Designing a nanobody against an archaeal DUF4234 protein

The target is a DUF4234 domain-containing protein from Archaea, and the sequence used may be one domain of it. The site is a helical stretch rich in acidic side chains, with loops nearby. Every structure and binding effect here comes from computation rather than measurement.

Target: MKQTLLEIEQNIESRKETDRIMWFSMWAILSVASFGIAWFPMIYYMIKRRNAHFSRQEKLETLILSKLRKTRSPEKSVPNSSKTKNQGSSRNAKAWTLSTLLIIPAFYVFYFLKSDLQKHEEHEHDFLDEIIALAKDSGIPLNIQSYATTPSFPLDKYLVLSVVTFGLAAAYWLYRIFNDYNNHFKMQWIIEDELLNFLKSIDKESS

Starting nanobody: QVQLVESGGGLVQPGRSLRLSCAASGYPFKDYGTAWYRQAPGKQRELVASIYRSGGTYYADSVKGRFTISRDNGKNTVYLQMNSLKPEDTAVYYCNVILLDYWGQGTQVTVSS

In silico complex, binder last:
Amino acid sequence: MKQTLLEIEQNIESRKETDRIMWFSMWAILSVASFGIAWFPMIYYMIKRRNAHFSRQEKLETLILSKLRKTRSPEKSVPNSSKTKNQGSSRNAKAWTLSTLLIIPAFYVFYFLKSDLQKHEEHEHDFLDEIIALAKDSGIPLNIQSYATTPSFPLDKYLVLSVVTFGLAAAYWLYRIFNDYNNHFKMQWIIEDELLNFLKSIDKESS
Amino acid sequence: QVQLVESGGGLVQPGRSLRLSCAASGYPFKDYGTAWYRQAPGKQRELVASIYRSGGTYYADSVKGRFTISRDNGKNTVYLQMNSLKPEDTAVYYCNVILLDYWGQGTQVTVSS
Repeated sequence: MKQTLLEIEQNIESRKETDRIMWFSMWAILSVASFGIAWFPMIYYMIKRRNAHFSRQEKLETLILSKLRKTRSPEKSVPNSSKTKNQGSSRNAKAWTLSTLLIIPAFYVFYFLKSDLQKHEEHEHDFLDEIIALAKDSGIPLNIQSYATTPSFPLDKYLVLSVVTFGLAAAYWLYRIFNDYNNHFKMQWIIEDELLNFLKSIDKESS
Repeated sequence: QVQLVESGGGLVQPGRSLRLSCAASGYPFKDYGTAWYRQAPGKQRELVASIYRSGGTYYADSVKGRFTISRDNGKNTVYLQMNSLKPEDTAVYYCNVILLDYWGQGTQVTVSS
């Protein structure tokens, strides 16, 4: 139905507001220049963009699966591509930002930003595989470019390296988190455009 | 060169079980999802079940609860365990590498008394 396609297009257009690119060098300079005060808005926006992107993606996936499953089955079922993984869990950005006044919560924030992205990407890869598999019955090819997974870093090695290098490993960890989210967003924009074009092609074939 | 070899098909009575295998070679097996499709005579090919690279699964409504897809990364093989077979399950079953779009030759499954 054209109503569902319009909702999908509106969701994708909203990525301008949810998928903000953050530059590590700019935030590093601001933090130094502000004697550490810019640390707090930096952490706040890192968590906020995580929450906004994951929420947008959960809604988008629901809409796309609903549309594709309508064309195959009259049963209106909710997507179940990953029932054991919850990517839509919001984290309290204000509370976690304030918690970074303590060292241990600050390391946990870096950990959960990285871990949450990895879980999100794993879920998203399964979602894309499901969409591709479902789409093969349509006769219209859907070719998704390869997508990267974010490599994991063991927490104990981060802690040891941070002590040994007087914090340089922690700075590298933060730099990686910035880039990992930026790269994920850029890849997602390409994939979302390809999915939208495919869905428009299906509507033309069915009319 | 990529090869997908389906096996385990045959003629069985309704209510019995079969286990299909899809042996894969020529690509990094653990990095890609695999799906099973079937095509009955005079019908369109339809998706039956999928297993994705992270281990998540999908089943068509007509087979949910009866079929189980699984994967052995050590043997580069995907299995489809088909229990409580019905005459409606009669088809040629194909395995497919989802993202790369490679297909096997198919194996015939016939459920008939």

Numbering runs sequentially along each chain, not by an antibody scheme. At the start, the binder's CDR2 meets the target's Asp126, Asp129, Glu130 and Leu134, while CDR3 and the framework gather around the target's Ile132, Ala133 and Lys136. Each variant mutates the running best, initially this starting nanobody, and is compared with it.

1. Q: Could Arg53Trp give the binder a tighter predicted hold? A: No, a far looser one. Arg53, in CDR2, only grazes the target's His125, Asp126 and Asp129, yet the tryptophan variant has no reliable pose. Losing a positive charge near these acids, or adding a rigid ring, may be responsible.

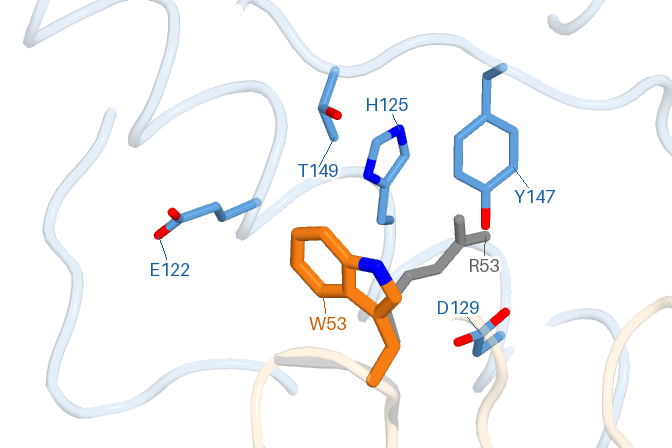
Arg53Trp overlaid on the earlier pose near target His125 and Asp129, with the old side chain gray, the new orange and target residues blue. These views use one predicted model apiece and draw its polar contacts as dashes; some don't hold up in repeat predictions, and the text doesn't count them.

2. Q: Relative to the running best, is Ser54Tyr predicted to bind more tightly or loosely? A: Far more tightly. Ser54, in CDR2, hydrogen-bonds to the target's Asp126. Tyrosine bonds there through its backbone and also lies against target Glu122, His125, Asp126 and Thr149. The pose shifts, and the binder's Gly56 gains a backbone bond to Asp126. The ring's broad surface probably explains the gain, and this becomes the running best.

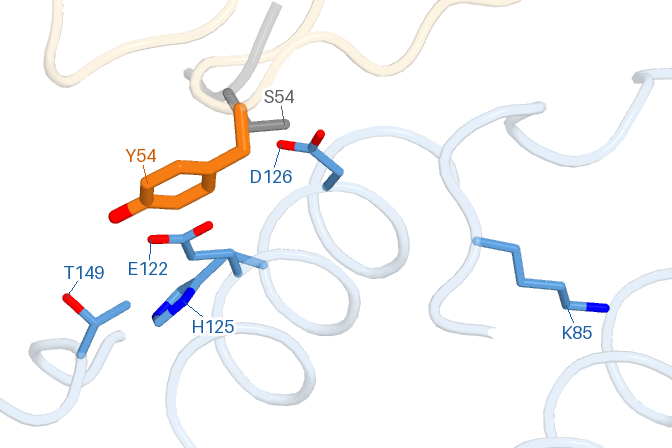
Ser54Tyr with target Glu122, His125, Asp126 and Thr149.

3. Q: Is the binder expected to bind better with Tyr54Val? A: No, far worse. No dependable pose emerges. Valine is presumably too short to replace the ring's contacts along the target helix.

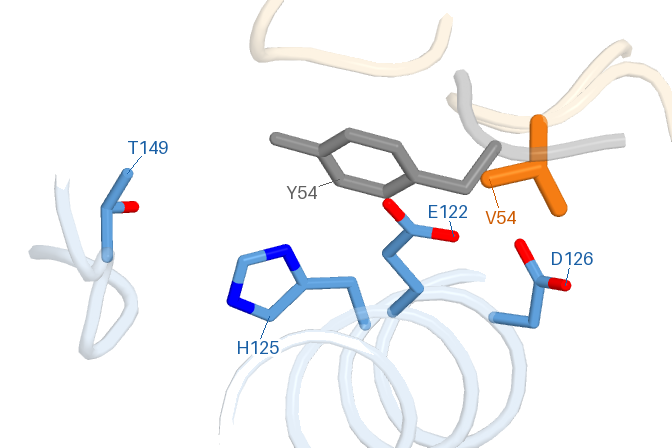
Tyr54Val with target Glu122, His125, Asp126 and Thr149.

4. Q: Does Tyr54Gln make the modelled binder stickier? A: No, far less sticky, and its placement is uncertain. Glutamine offers length and hydrogen bonding, but apparently cannot stand in for an aromatic face.

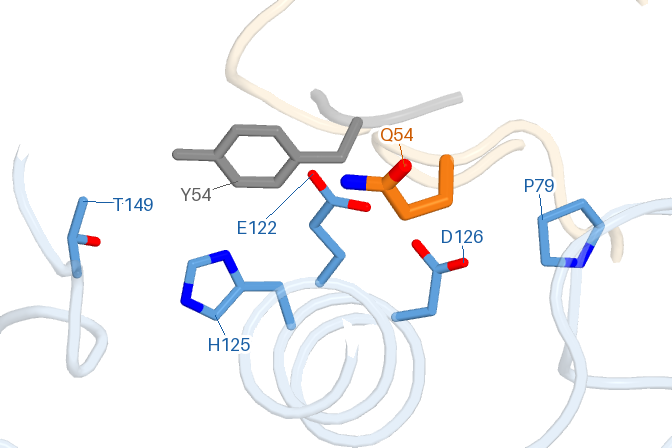
Tyr54Gln with target Glu122, His125, Asp126 and Thr149.

5. Q: Could Tyr54Leu tighten the predicted hold? A: No, it loosens it greatly. Leucine keeps contact with target Glu122 and Asp126 but misses His125 and Thr149. The pose moves, and the binder's Gly56 loses its bond to Asp126. Hydrophobicity alone seems insufficient.

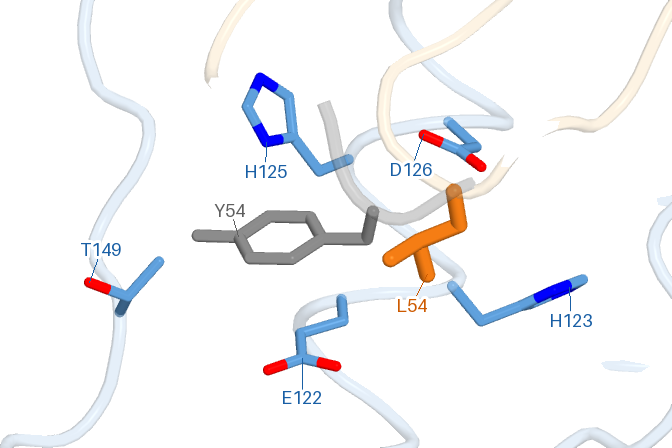
Tyr54Leu with target Glu122, His125, Asp126 and Thr149.

6. Q: Is a variant combining Tyr52Trp, Gly55Leu, Tyr58Phe and Leu99Phe computed to bind more tightly or loosely? A: Far more loosely, with no trustworthy pose. Beforehand, Tyr52 rests on target Asp126, Asp129 and Glu130, Gly55 bonds to Asp126, Tyr58 touches Pro79 and Leu134, and Leu99 brushes Asp129 and Ile132. Crowding is plausible, but no single mutation can be blamed.

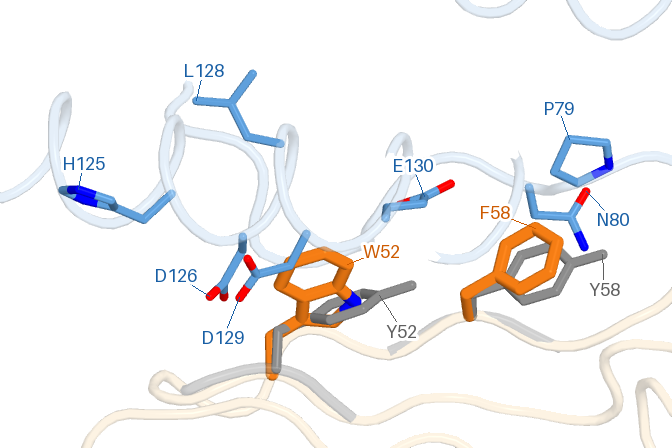
Tyr52Trp and Tyr58Phe overlaid on the earlier pose near target Pro79, Asp126, Asp129 and Glu130.

7. Q: Is binding predicted to be better with Leu99Lys? A: Yes, better. Leu99, in CDR3, makes only glancing contact with target Asp129 and Ile132. Lysine reaches a target loop, lying against Tyr147 and hydrogen-bonding to the backbone of Gln145. Its length and polar tip seem to suit this edge of the site. It joins Tyr54 in the running best.

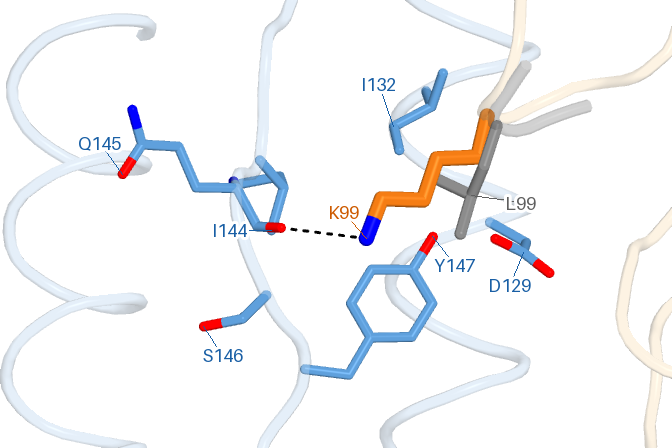
Leu99Lys with target Asp129, Ile132, Gln145 and Tyr147.

8. Q: Does Tyr58Phe make the binder stickier in the model? A: No, about equally sticky. Either ring at this CDR2 position rests on target Glu130 and Leu134, and phenylalanine also touches Arg69. The hydroxyl appears dispensable, but the running best keeps Tyr58.

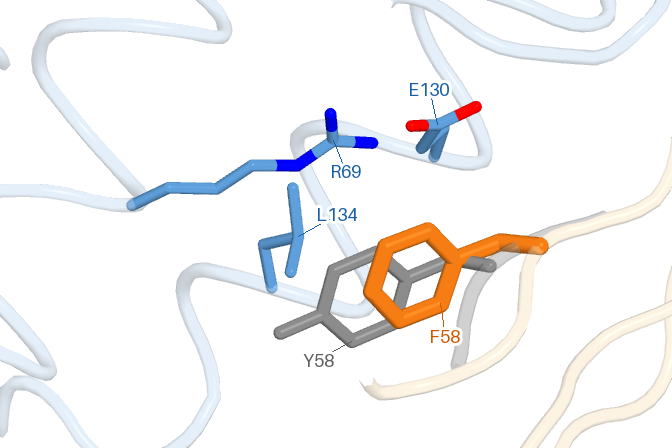
Tyr58Phe with target Arg69, Glu130 and Leu134.

9. Q: Could Tyr54Asp, Gly55Leu, Ile98Pro and Asp101Asn together give a tighter computed hold? A: No, a far looser one, without a reliable pose. The variant puts an acid beside target Glu122 and Asp126 and enlarges Gly55. In CDR3, it replaces Ile98, which sits on target Asp129, Ile132 and Ala133, and removes the charge that pairs with target Lys136. Any of these could contribute.

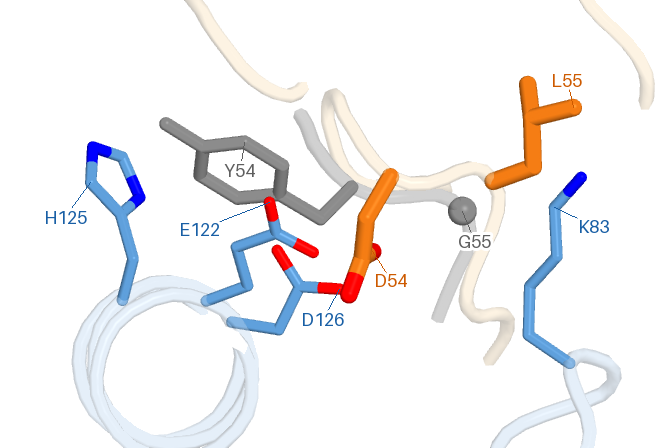
Tyr54Asp and Gly55Leu overlaid on the earlier pose near target Lys83, Glu122, His125 and Asp126.

10. Q: Against the running best, is Tyr54Ser a tighter or looser predicted binder? A: Looser. Serine hydrogen-bonds to target Asp126 but gives up the ring's packing on Glu122 and His125. The binder's Arg53 also leaves His125, and Gly56 loses its bond to Asp126, suggesting that the ring steadies its neighbours.

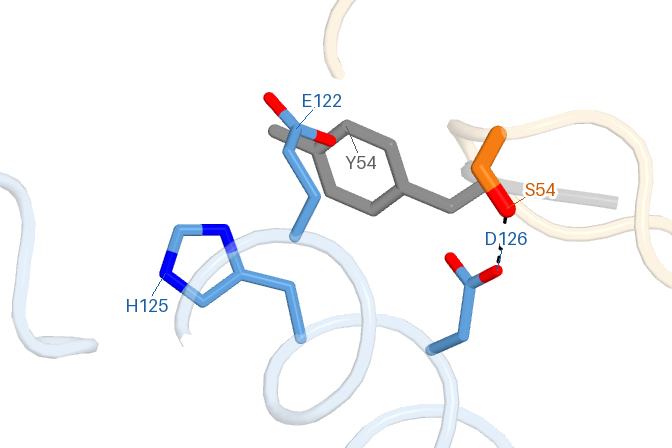
Tyr54Ser with target Glu122, His125 and Asp126.

11. Q: With Lys99 now present, is binding expected to be better with Tyr54Val? A: No, worse. This time valine has a defined pose, touching target Glu122 and Asp126 but not His125. The binder's Arg53 and Gly56 lose the same contacts as with serine, and a new contact between its Trp103 and target Lys136 does not compensate.

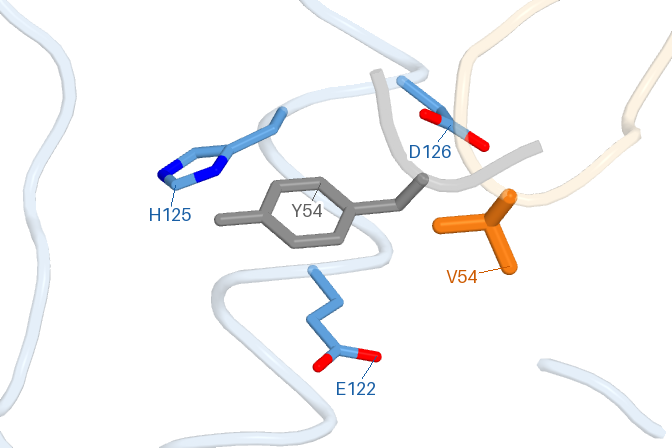
Tyr54Val with target Glu122, His125 and Asp126.

12. Q: Is Tyr54Arg predicted to make the binder stickier? A: No, far less sticky. Arginine forms a salt bridge with target Asp126 and touches His123 instead of His125. The pose shifts and the binder's Lys64 pairs with target Glu75, but its Arg53 and Gly56 lose their bonds to Asp126, and Tyr58 leaves target Glu130. Matching charges apparently cannot repay the disturbed fit.

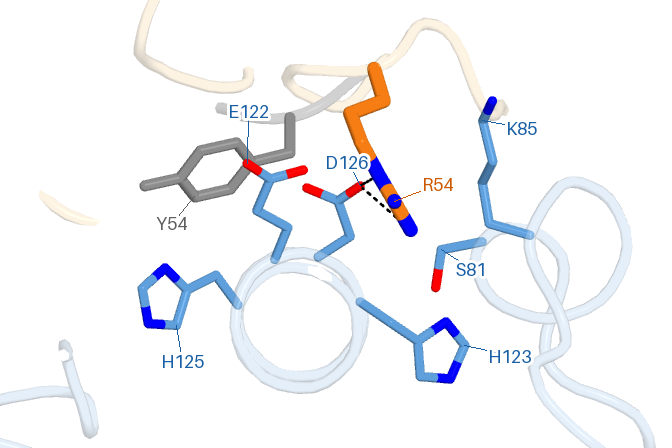
Tyr54Arg with target Glu122, His123, His125 and Asp126.

13. Q: Could Gly55Lys, Gly56Leu, Thr57Pro and Ile98Leu tighten the modelled hold? A: No, it becomes far looser, and no convincing pose is found. The CDR2 mutations put bulk and rigidity into a turn that lies near target Lys83 and bonds to Asp126, while Ile98Leu reshapes a CDR3 contact. Their effects cannot be separated.

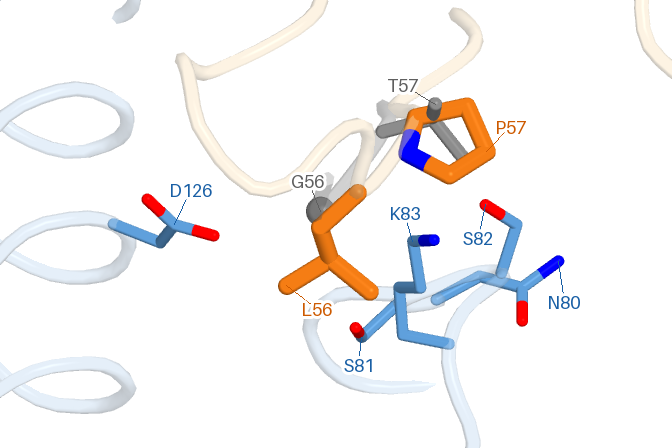
Gly56Leu and Thr57Pro overlaid on the earlier pose near target Asn80, Ser81, Ser82, Lys83 and Asp126.

14. Q: Is the variant with Lys30Glu, Gly56Ser, Tyr58Phe and Leu100Pro expected to bind more tightly or loosely? A: More tightly. Ser56 keeps glycine's backbone bond to target Asp126 and adds side-chain bonding and packing. Phe58 stays on target Leu134 but trades Glu130 for Ser77, Val78 and Pro79. The binder's Gln44, Thr57 and Asp61 gain hydrogen bonds to target Lys76, Lys83 and Ser77, respectively. Positions 30 and 100 make no lasting contact before or after. Ser56 is a plausible contributor, since Tyr58Phe alone changes little, but it is never tested by itself. All four mutations enter the running best.

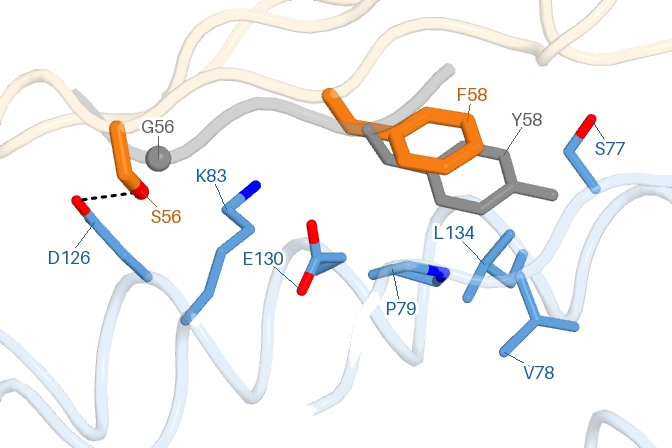
Tyr58Phe and Gly56Ser with target Ser77, Val78, Pro79, Asp126 and Leu134.

15. Q: Is predicted binding better with Tyr52Asp, Tyr54Gly, Ile98Arg and Asp101Leu? A: No, far worse, and the pose is unresolved. Both rings on the target's acidic helix disappear, a charge replaces the side chain on its Ile132 and Ala133, and its Lys136 loses a salt-bridge partner. The individual costs are unknown.

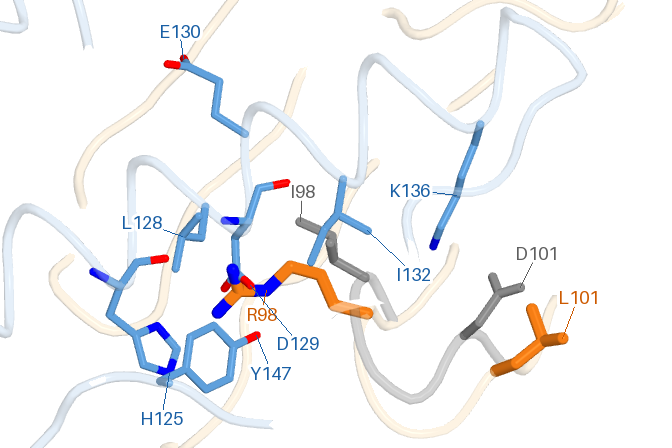
Ile98Arg and Asp101Leu overlaid on the earlier pose near target Asp129, Ile132 and Lys136.

16. Q: Does Tyr54Thr make the computed binder stickier? A: No, less sticky. Threonine bonds to target Asp126 but reaches neither Glu122 nor His125. The binder's Ser56 loses packing and its backbone bond at Asp126, and Thr57 releases target Lys83, although Lys99 regains its bond to target Gln145. A small polar residue again seems a poor substitute for the ring.

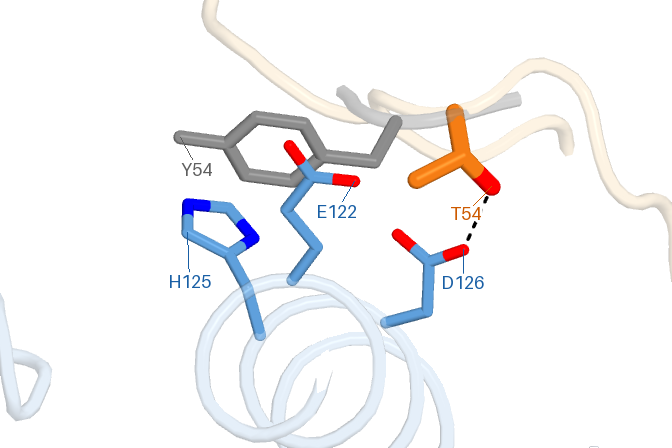
Tyr54Thr with target Glu122, His125 and Asp126.

17. Q: Could Ile98Tyr give a tighter predicted hold? A: No, a far looser one. Isoleucine nestles against target Asp129, Ile132 and Ala133, with its backbone bonded to Lys136. Tyrosine retains only Ile132. The pose shifts, costing the binder's Tyr37 its contact with target Lys136, and its Leu47 those with Ala133 and Asp137. The ring is probably too large here.

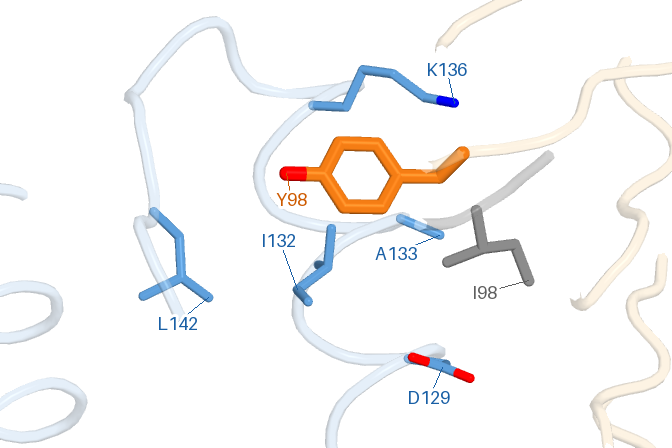
Ile98Tyr with target Asp129, Ile132, Ala133 and Lys136.

18. Q: Relative to the running best, is Tyr54Ile modelled as tighter or looser? A: Far looser. Like leucine and valine, isoleucine touches target Glu122 and Asp126 but misses His125. The binder's Lys99 regains its bond to target Gln145, but Gln44 releases target Lys76, and Ser56 loses packing and its backbone bond at Asp126. Aliphatic bulk evidently does not reproduce the ring's fit.

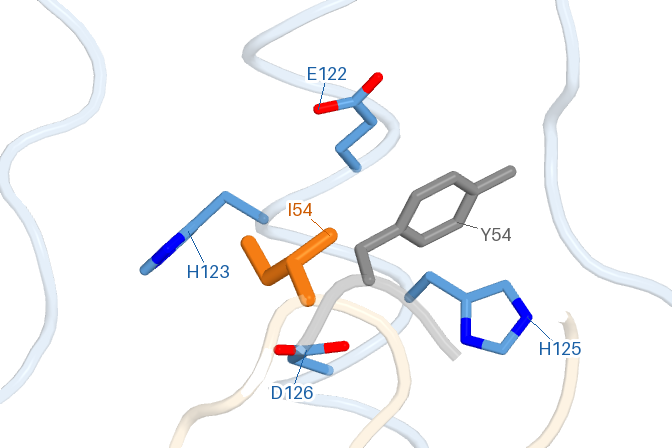
Tyr54Ile with target Glu122, His125 and Asp126.

The overall best is variant 14, carrying Lys30Glu, Ser54Tyr, Gly56Ser, Tyr58Phe, Leu99Lys and Leu100Pro. It has a confidently modelled interface and is predicted to bind far better than the start.

Final nanobody: QVQLVESGGGLVQPGRSLRLSCAASGYPFEDYGTAWYRQAPGKQRELVASIYRYGSTFYADSVKGRFTISRDNGKNTVYLQMNSLKPEDTAVYYCNVIKPDYWGQGTQVTVSS

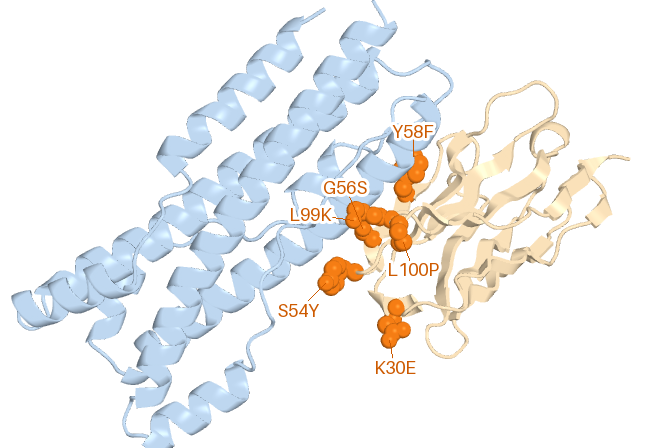
The final complex, with the target pale blue, the binder pale orange and side chains that differ from the start as orange spheres.

What does this target want? In CDR2, the predictions favor tyrosine at 54, spanning target Glu122, His125 and Asp126, and a compact turn whose backbone bonds to Asp126. Serine fits at 56, Tyr52 lies along the target's acidic helix, and either tyrosine or phenylalanine at 58 covers target Leu134.

In CDR3, they favor isoleucine at 98 against target Ile132 and Ala133, and lysine at 99 reaching target Tyr147. The binder's Asn96 and Asp101 supply polar and acidic partners for target Lys136, with framework Tyr37 and Leu47 alongside, though none of these four is tested alone.

The predictions disfavor small, aliphatic, amide or charged replacements for Tyr54, and large rings at 53 or 98. Bulky residues at 55 and 56 also warrant caution, although they appear only in combinations. A new salt bridge or hydrogen bond seems to be of little use when it costs the surrounding fit.